Client: My target is a RelE/ParE family toxin from a type II toxin-antitoxin system in Betaproteobacteria, possibly just one domain of it.

Target sequence: MQWKFKTYVSPTGRAEVQDEIDALEVEVSIGFQVRIRYLATTPKNDWKKPHARKLQGVKDVYEIRFKANGVEFRPLGYFGPNEGEFTILIWAYKKQDIYDPANAIKSADKRRKQIVEGKGECTDLQIDGVNFPPIEE

Starting 79-residue minibinder: QSLEEEVAKELIKLLSGVDLSKSDKDNVLFVTLYMFRNAKSIEKQIKAAKIIRENTGSPEIAEVYSKLLKFLEEKKKKQ

The two are predicted to dock like this:
């Protein structure tokens, strides 16, 4: 079983999350890629520290956890919209145990609802124009 | 031959003897080639390989990158 990763697309068609991922420094992108590959073959029940965590106080939102260049990155997402998919809803990191952006969790919850309600979209996660992780055929 | 080609050959060699799925091996190759295309100095490549080792959840993959780091460190010393 392998999770298919997707990224949030706004109701106006902006691939904001993919754009942020495309703009990452090389080292940060590499840390992200390695963590995503590990999680891609990890059953949902094993998405827990140190690699991931299900957030409390919000429905179905998980944080992905990795560290690069001394920064603790915390992209937020959820399992959906289709079976076998995980959609990254917002790019975030923690500084001194506080999310940046500060409203990351609230924004993730809003974006999840938009997708579930058919008002937002998602698209396949890509690295260098290739779906990531690459699909084994 | 370029450093990218040398690293790719070394990586294929390192992966040939490791108990990993084809999908895991393909991903290691993808990420490492991404590293060399986007990190243009050997110092940055060494740093990137350390980040891979730190963030992988797989002891097998961590060991591959430990060996790759040895290869990269040797190449740095010969510059």
């Amino acid at each position: 079983m392998q999770w298919k990763f997707k990224t949030y697309v706004s109701p106006t068609g902006r691939a904001e999350v993919q754009d942020e991922i495309d703009a990452l420094e090389v080292e940060v992108s590499i840390g992200f890629q390695v963590r995503i590959r590990y999680l891609a073959t990890t059953p949902k029940n094993d998405w827990k520290k140190p690699h991931a965590r299900k957030l409390q106080g919000v429905k179905d939102v998980y944080e992905i956890r990795f560290k690069a260049n001394g920064v603790e990155f915390r992209p937020l997402g959820y399992f959906g919209p289709n079976e076998g998919e995980f959609t990254i809803l917002i790019w975030a990191y923690k500084k001194q145990d506080i999310y940046d952006p500060a409203n990351a969790i609230k924004s993730a919850d809003k974006r999840r609802k938009q997708i579930v309600e058919g008002k937002g979209e998602c698209t396949d996660l890509q690295i260098d124009g290739v779906n990531f992780p690459p699909i084994e055929e | 031959q370029s450093l990218e080609e040398e690293v790719a050959k070394e990586l294929i060699k390192l992966l040939s003897g490791v108990d990993l799925s084809k999908s895991d091996k393909d991903n290691v190759l993808f990420v490492t080639l991404y590293m060399f295309r986007n990190a243009k100095s050997i110092e940055k490549q060494i740093k990137a390989a350390k980040i891979i080792r730190e963030n992988t959840g797989s002891p097998e993959i961590a060991e591959v990158y430990s060996k790759l780091l040895k290869f990269l460190e040797e190449k740095k010393k010969k510059q």

Where does the binder sit?

Consultant: Its second and third helices lie against a target helix spanning Val26 to Tyr38, and also reach the strand around Lys67 and the loop holding Ile127 and Asp128. All the structures and outcomes here are computed from models of the interface, with nothing measured.

Client: Every mutation is in the binder. What about Lys22Leu? The helix 2 lysine only brushes target Glu136.

Consultant: It is predicted to bind worse. Leucine finds no lasting partner, and removing a positive charge near the glutamate may cost a weak attraction.

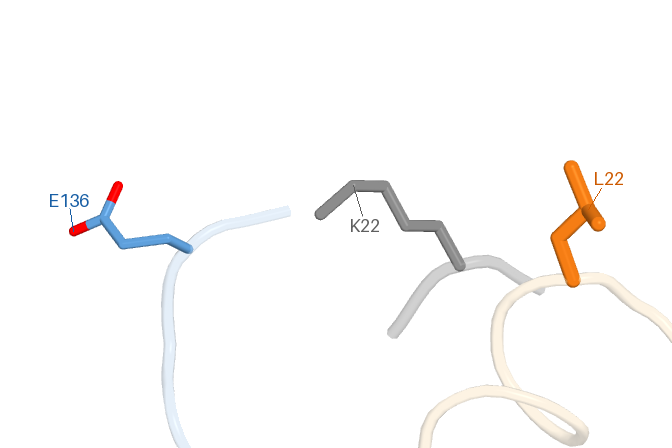
Lys22Leu near Glu136, with the old side chain gray, the new one orange and target residues blue. Dashes in these pictures mark polar contacts in a single prediction; the text counts only contacts that most of the models share.

Client: And Ile52Leu in helix 3, where isoleucine rests against the target's Ile30 and Val34?

Consultant: This mutant is predicted to bind far worse, and the model cannot place it reliably. There are no trustworthy contacts to read, but this hydrophobic spot may need isoleucine's particular branching.

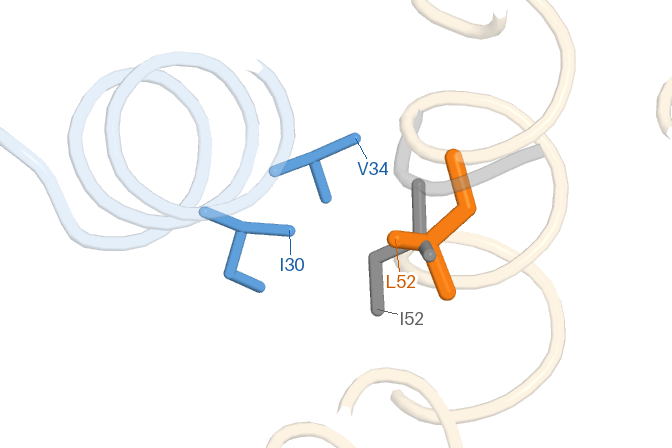
Ile52Leu with target Ile30 and Val34.

Client: Suppose Lys22Leu comes with Phe30Asn. The lysine is near target Glu136, and the helix 2 phenylalanine lies against target Ile127, Phe132 and Pro134.

Consultant: Predicted binding is about unchanged. Leu22 again lacks a partner, and Asn30 only grazes target Arg37. Since Lys22Leu alone hurts, replacing the ring may compensate, despite the lost hydrophobic contacts.

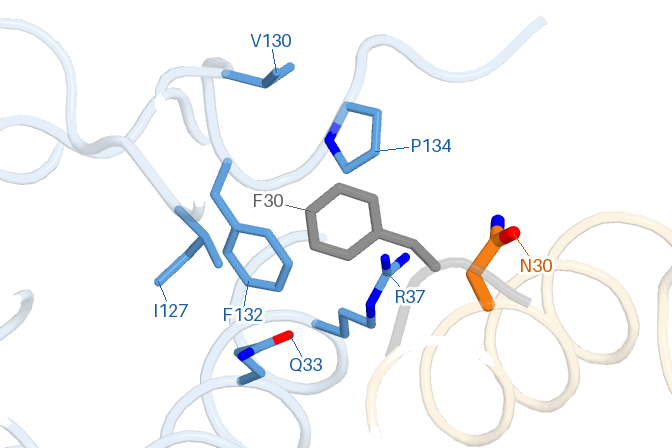
Phe30Asn with target Ile127, Phe132 and Pro134.

Client: How does Ile51Leu fare? That helix 3 isoleucine touches target Glu27 and Ala68.

Consultant: It is predicted to destabilize the complex. Leucine keeps those partners, but binder Asn55 loses its hydrogen bond to the target's Lys67 backbone. The altered shape may nudge the helix away from the strand.

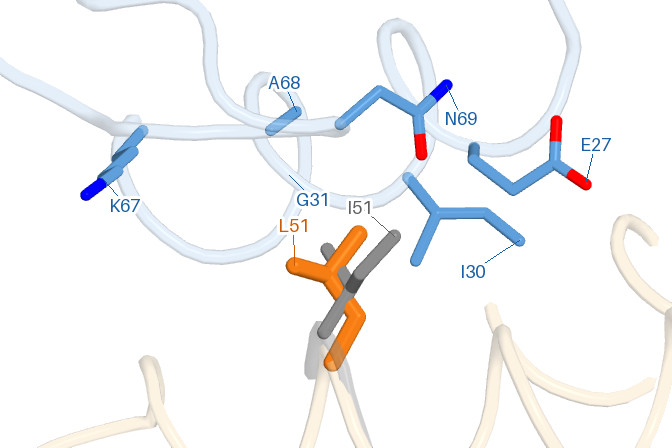
Ile51Leu with target Glu27, Lys67 and Ala68.

Client: Take Tyr34Ile with Ile51Met. The helix 2 tyrosine hydrogen-bonds to target Ser29 and touches Ile30, Gln33, Ile127 and Asp128, while Ile51 meets target Glu27 and Ala68.

Consultant: The pair is predicted to bind much worse. On the target, Ile34 reaches only Ile30 and Gln33, and Met51 only Ala68. Losing the ring's reach is a plausible cause, but either mutation could be responsible.

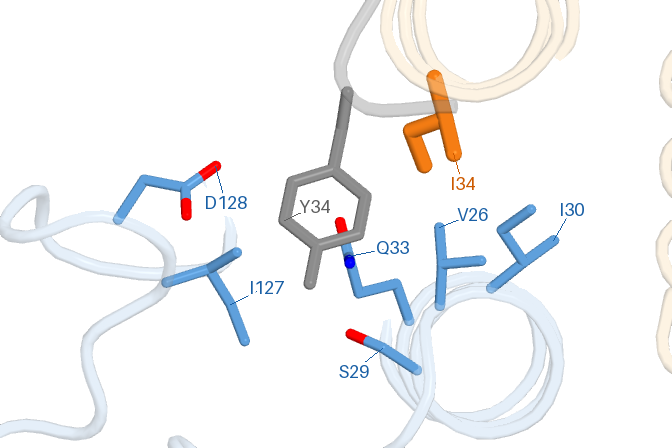
Tyr34Ile with target Ser29, Ile30, Gln33, Ile127 and Asp128.

Client: What of Asn38Arg, where the helix 2 asparagine leans on target Val26?

Consultant: It is predicted to destabilize the complex severely. Arginine keeps Val26 and adds a salt bridge to target Asp128, but binder Tyr34 leaves target Ser29 and binder Phe30 leaves target Phe132. The bridge may pull the helix askew, though the contacts don't explain so large a loss.

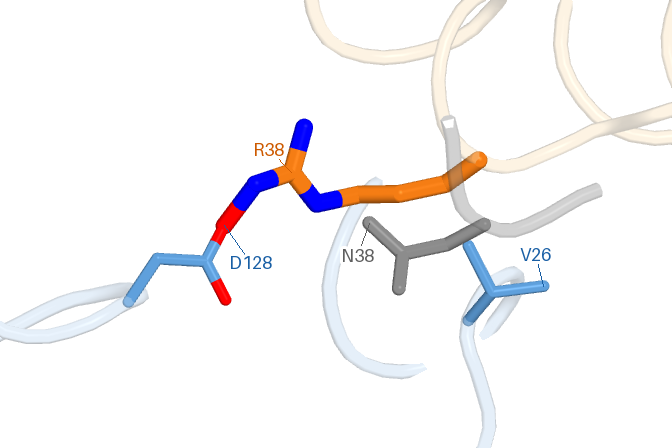
Asn38Arg with target Val26 and Asp128.

Client: Lys44 in helix 3 just skims target Glu27. What does Lys44Gln do?

Consultant: The mutant is predicted to bind worse. Glutamine skims the same residue, but without a charge it presumably attracts the glutamate less.

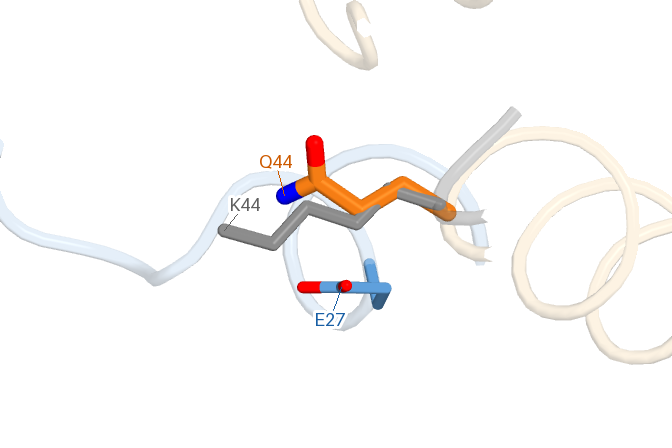
Lys44Gln beside target Glu27.

Client: And Glu54Ser, also in helix 3? The glutamate makes slight contact with target Lys67.

Consultant: The predicted stability hardly moves. Serine just grazes target Arg35, so this position probably contributes little.

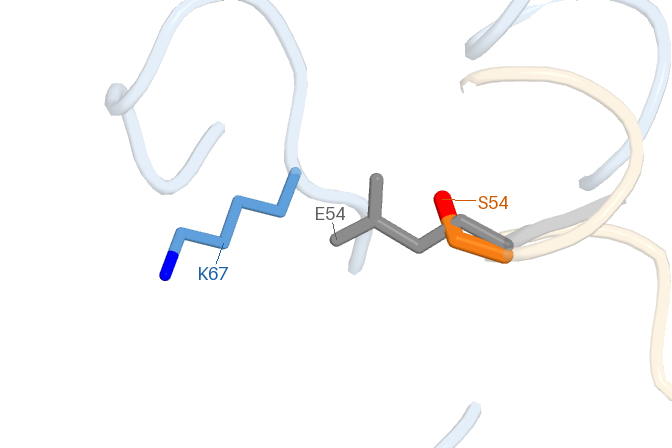
Glu54Ser beside target Lys67.

Client: Consider Lys44Arg with Asn55Ser. Lys44 skims target Glu27. Asn55, in helix 3, hydrogen-bonds to the target's Lys67 backbone and uses its own backbone to bond with target Arg35.

Consultant: Together they are predicted to bind worse. Arg44 forms a salt bridge with Glu27, but Ser55 loses both hydrogen bonds and settles against target Val34. Serine may be too short to reach the strand, although the two effects can't be separated.

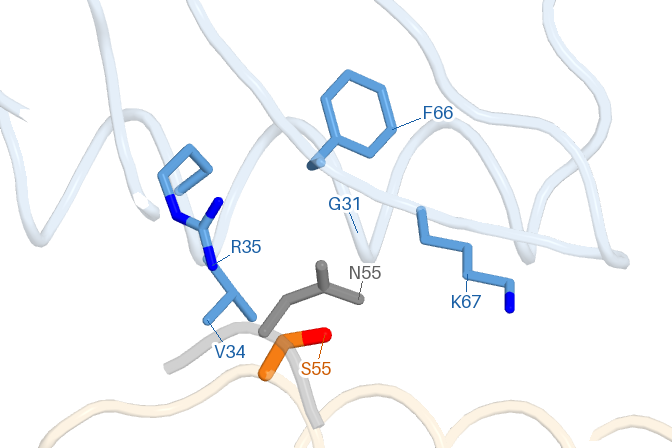
Asn55Ser with target Val34, Arg35 and Lys67.

Client: What about Lys22Ile, at that light touch with target Glu136?

Consultant: It is predicted to destabilize the complex. Like leucine, isoleucine holds no contact, which suggests this peripheral position prefers a charge to a hydrophobic group.

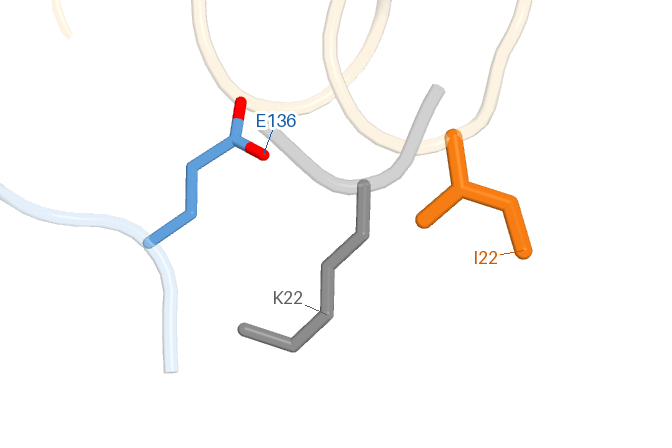
Lys22Ile near target Glu136.

Client: Asp24 in helix 2 forms a salt bridge with target Arg37. How does Asp24Glu compare?

Consultant: It is predicted to bind worse. The bridge disappears, although binder Asn27 gains a hydrogen bond to that arginine. The longer side chain likely puts the same charge in a less useful place.

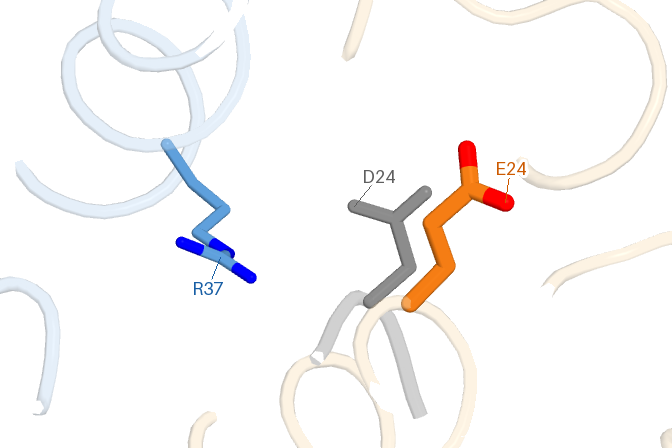
Asp24Glu beside target Arg37.

Client: And Val31Ile, where the helix 2 valine sits against target Gln33?

Consultant: This one is predicted to bind better and becomes the running best. Isoleucine keeps Gln33 and reaches target Ile30, so its extra carbon probably fills a hydrophobic gap. Binder Lys47 gains a salt bridge to target Glu27, binder Asn27 bonds to target Arg37, and binder Tyr34 switches its hydrogen bond from target Ser29 to Asp128.

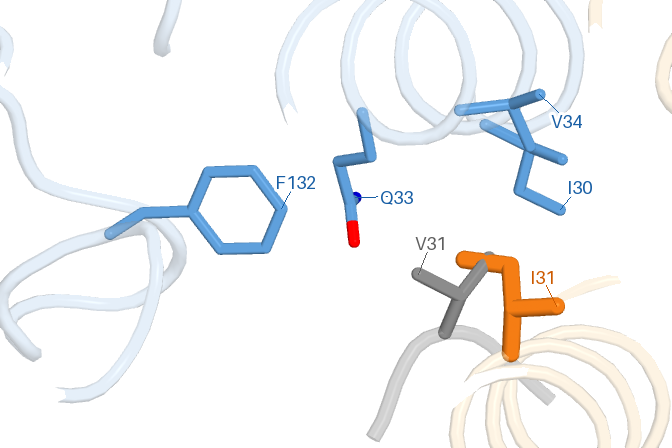
Val31Ile with target Ile30, Gln33 and Val34.

Client: With Ile31 in place, what does Tyr34Gln do? The tyrosine covers target Ile30 and Gln33 and bonds to Asp128.

Consultant: It is predicted to bind far worse than the running best. Glutamine holds no lasting contact, and binder Ile31 slips off target Gln33. A flexible polar chain apparently cannot replace the broad ring.

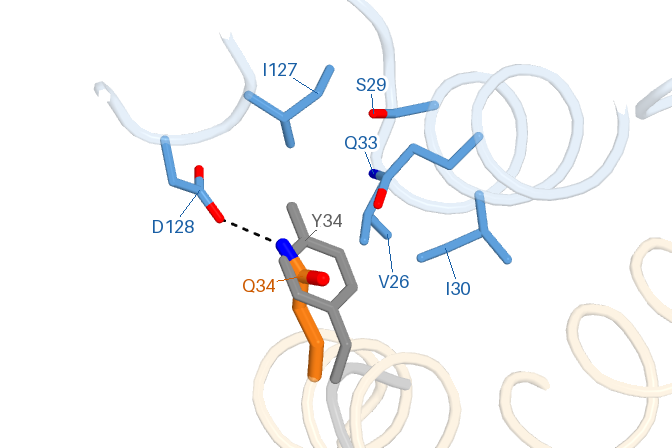
Tyr34Gln with target Ile30, Gln33 and Asp128.

Client: How about Asn38Tyr, at the contact with target Val26?

Consultant: Predicted binding stays about level, so asparagine remains. Tyrosine keeps Val26, and the binder's Arg37 gains a salt bridge to target Asp128, but binder Tyr34 loses its hydrogen bond and binder Lys47 its salt bridge. These changes may cancel, and bulk alone seems tolerable here.

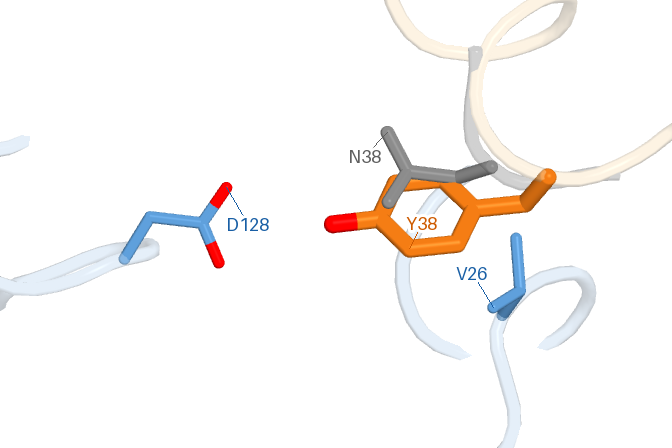
Asn38Tyr with target Val26 and Asp128.

Client: Take Ala48Leu with Ile51Val, both in helix 3. The alanine scarcely reaches target Glu27 and Ile30, and the isoleucine touches Glu27 and Ala68.

Consultant: The pair is predicted to stabilize the complex, and both carry forward in the running best. Leu48 covers target Val26, Glu27 and Ile30, Val51 meets Glu27 and Ile30, and binder Asn55 gains target Gly31 and Val34. Enlarging one side chain while trimming its neighbor may seat the helix more snugly, but neither earns the credit alone.

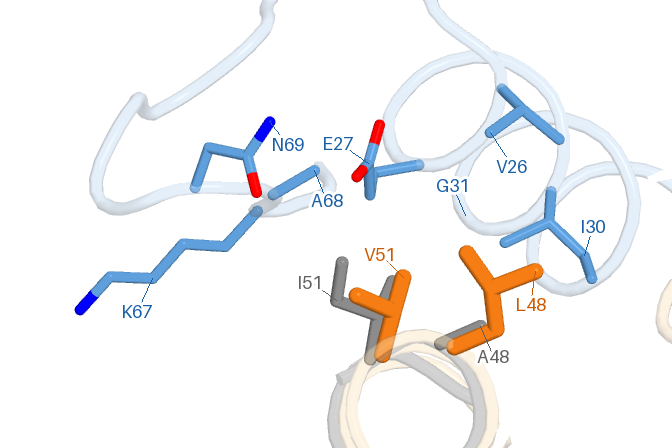
Ala48Leu and Ile51Val with target Val26, Glu27, Ile30 and Ala68.

Client: What about Phe30Ala? The ring now lies against target Arg37 and Phe132.

Consultant: The mutant is predicted to bind better, so Ala30 joins the running best. Alanine only brushes Arg37, and no new contact explains the gain. Perhaps the ring crowds this edge, which would also fit the apparent compensation from asparagine.

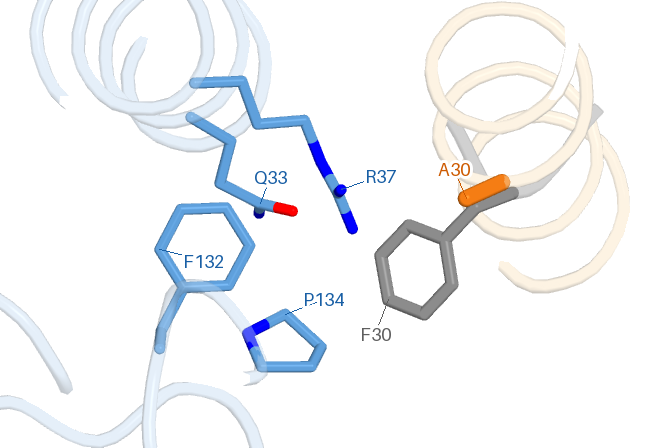
Phe30Ala with target Gln33, Arg37, Phe132 and Pro134.

Client: And Tyr34Gln in this background? The tyrosine touches target Ile30 and Gln33 and now hydrogen-bonds to Gln33.

Consultant: It is predicted to destabilize the complex. Glutamine only grazes those residues, and binder Ile31 loses them too. The ring probably helps hold its neighbor in position.

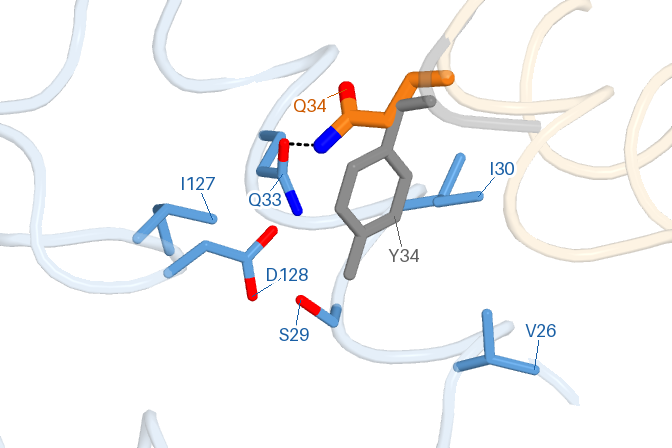
Tyr34Gln with target Ile30 and Gln33.

Client: What does Gly57Tyr do? This loop glycine has faint contact with target Tyr38 and His51.

Consultant: It makes no clear difference to predicted binding, and glycine stays. The new ring rests against Tyr38, while binder Asn55 leaves target Gly31, so any gain may be offset.

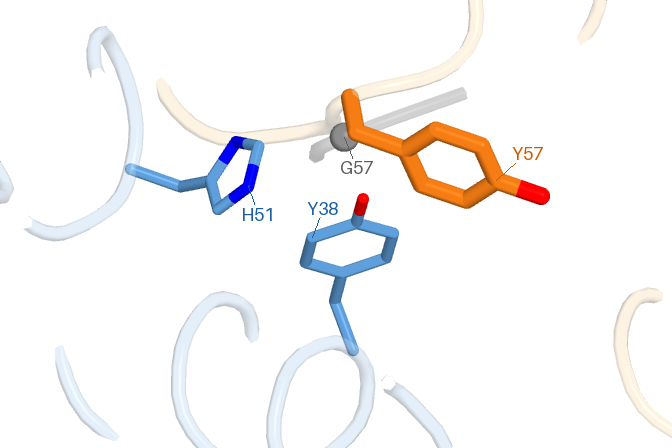
Gly57Tyr with target Tyr38 and His51.

Client: Which design is best overall?

Consultant: The one carrying Phe30Ala, Val31Ile, Ala48Leu and Ile51Val. It is predicted to bind far better than the start, with a confidently modelled interface.

Final sequence: QSLEEEVAKELIKLLSGVDLSKSDKDNVLAITLYMFRNAKSIEKQIKLAKVIRENTGSPEIAEVYSKLLKFLEEKKKKQ

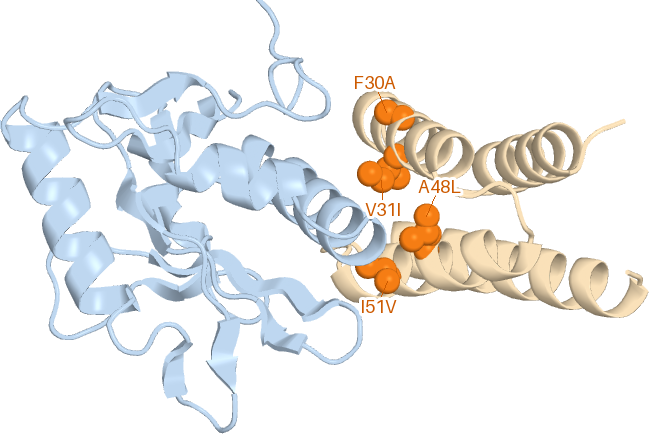
The final complex, with the target pale blue, the binder pale orange and side chains differing from the start as orange spheres.

Client: So what does this target want from a binder?

Consultant: The predictions favor closely fitted hydrophobic side chains around the target's Val26, Ile30 and Val34. The binder supplies Ile31, Ile52, and Leu48 paired with Val51, while its Tyr34 ring covers target Ile30 and Gln33.

Around that core, they favor positive charge facing target Glu27, from binder Lys44 and Lys47. Binder Asn55 ties the target's Arg35 and Lys67 backbone into the interface, and binder Asn27 hydrogen-bonds to target Arg37. Binder position 30 does well small, while 54 and 57 tolerate the changes tried.

They argue against leucine at binder position 52 or 51, glutamine at 34 or 44, arginine at 38, glutamate at 24, and leucine or isoleucine at 22. Similar side chains are not interchangeable here, and an added salt bridge does not guarantee better predicted binding.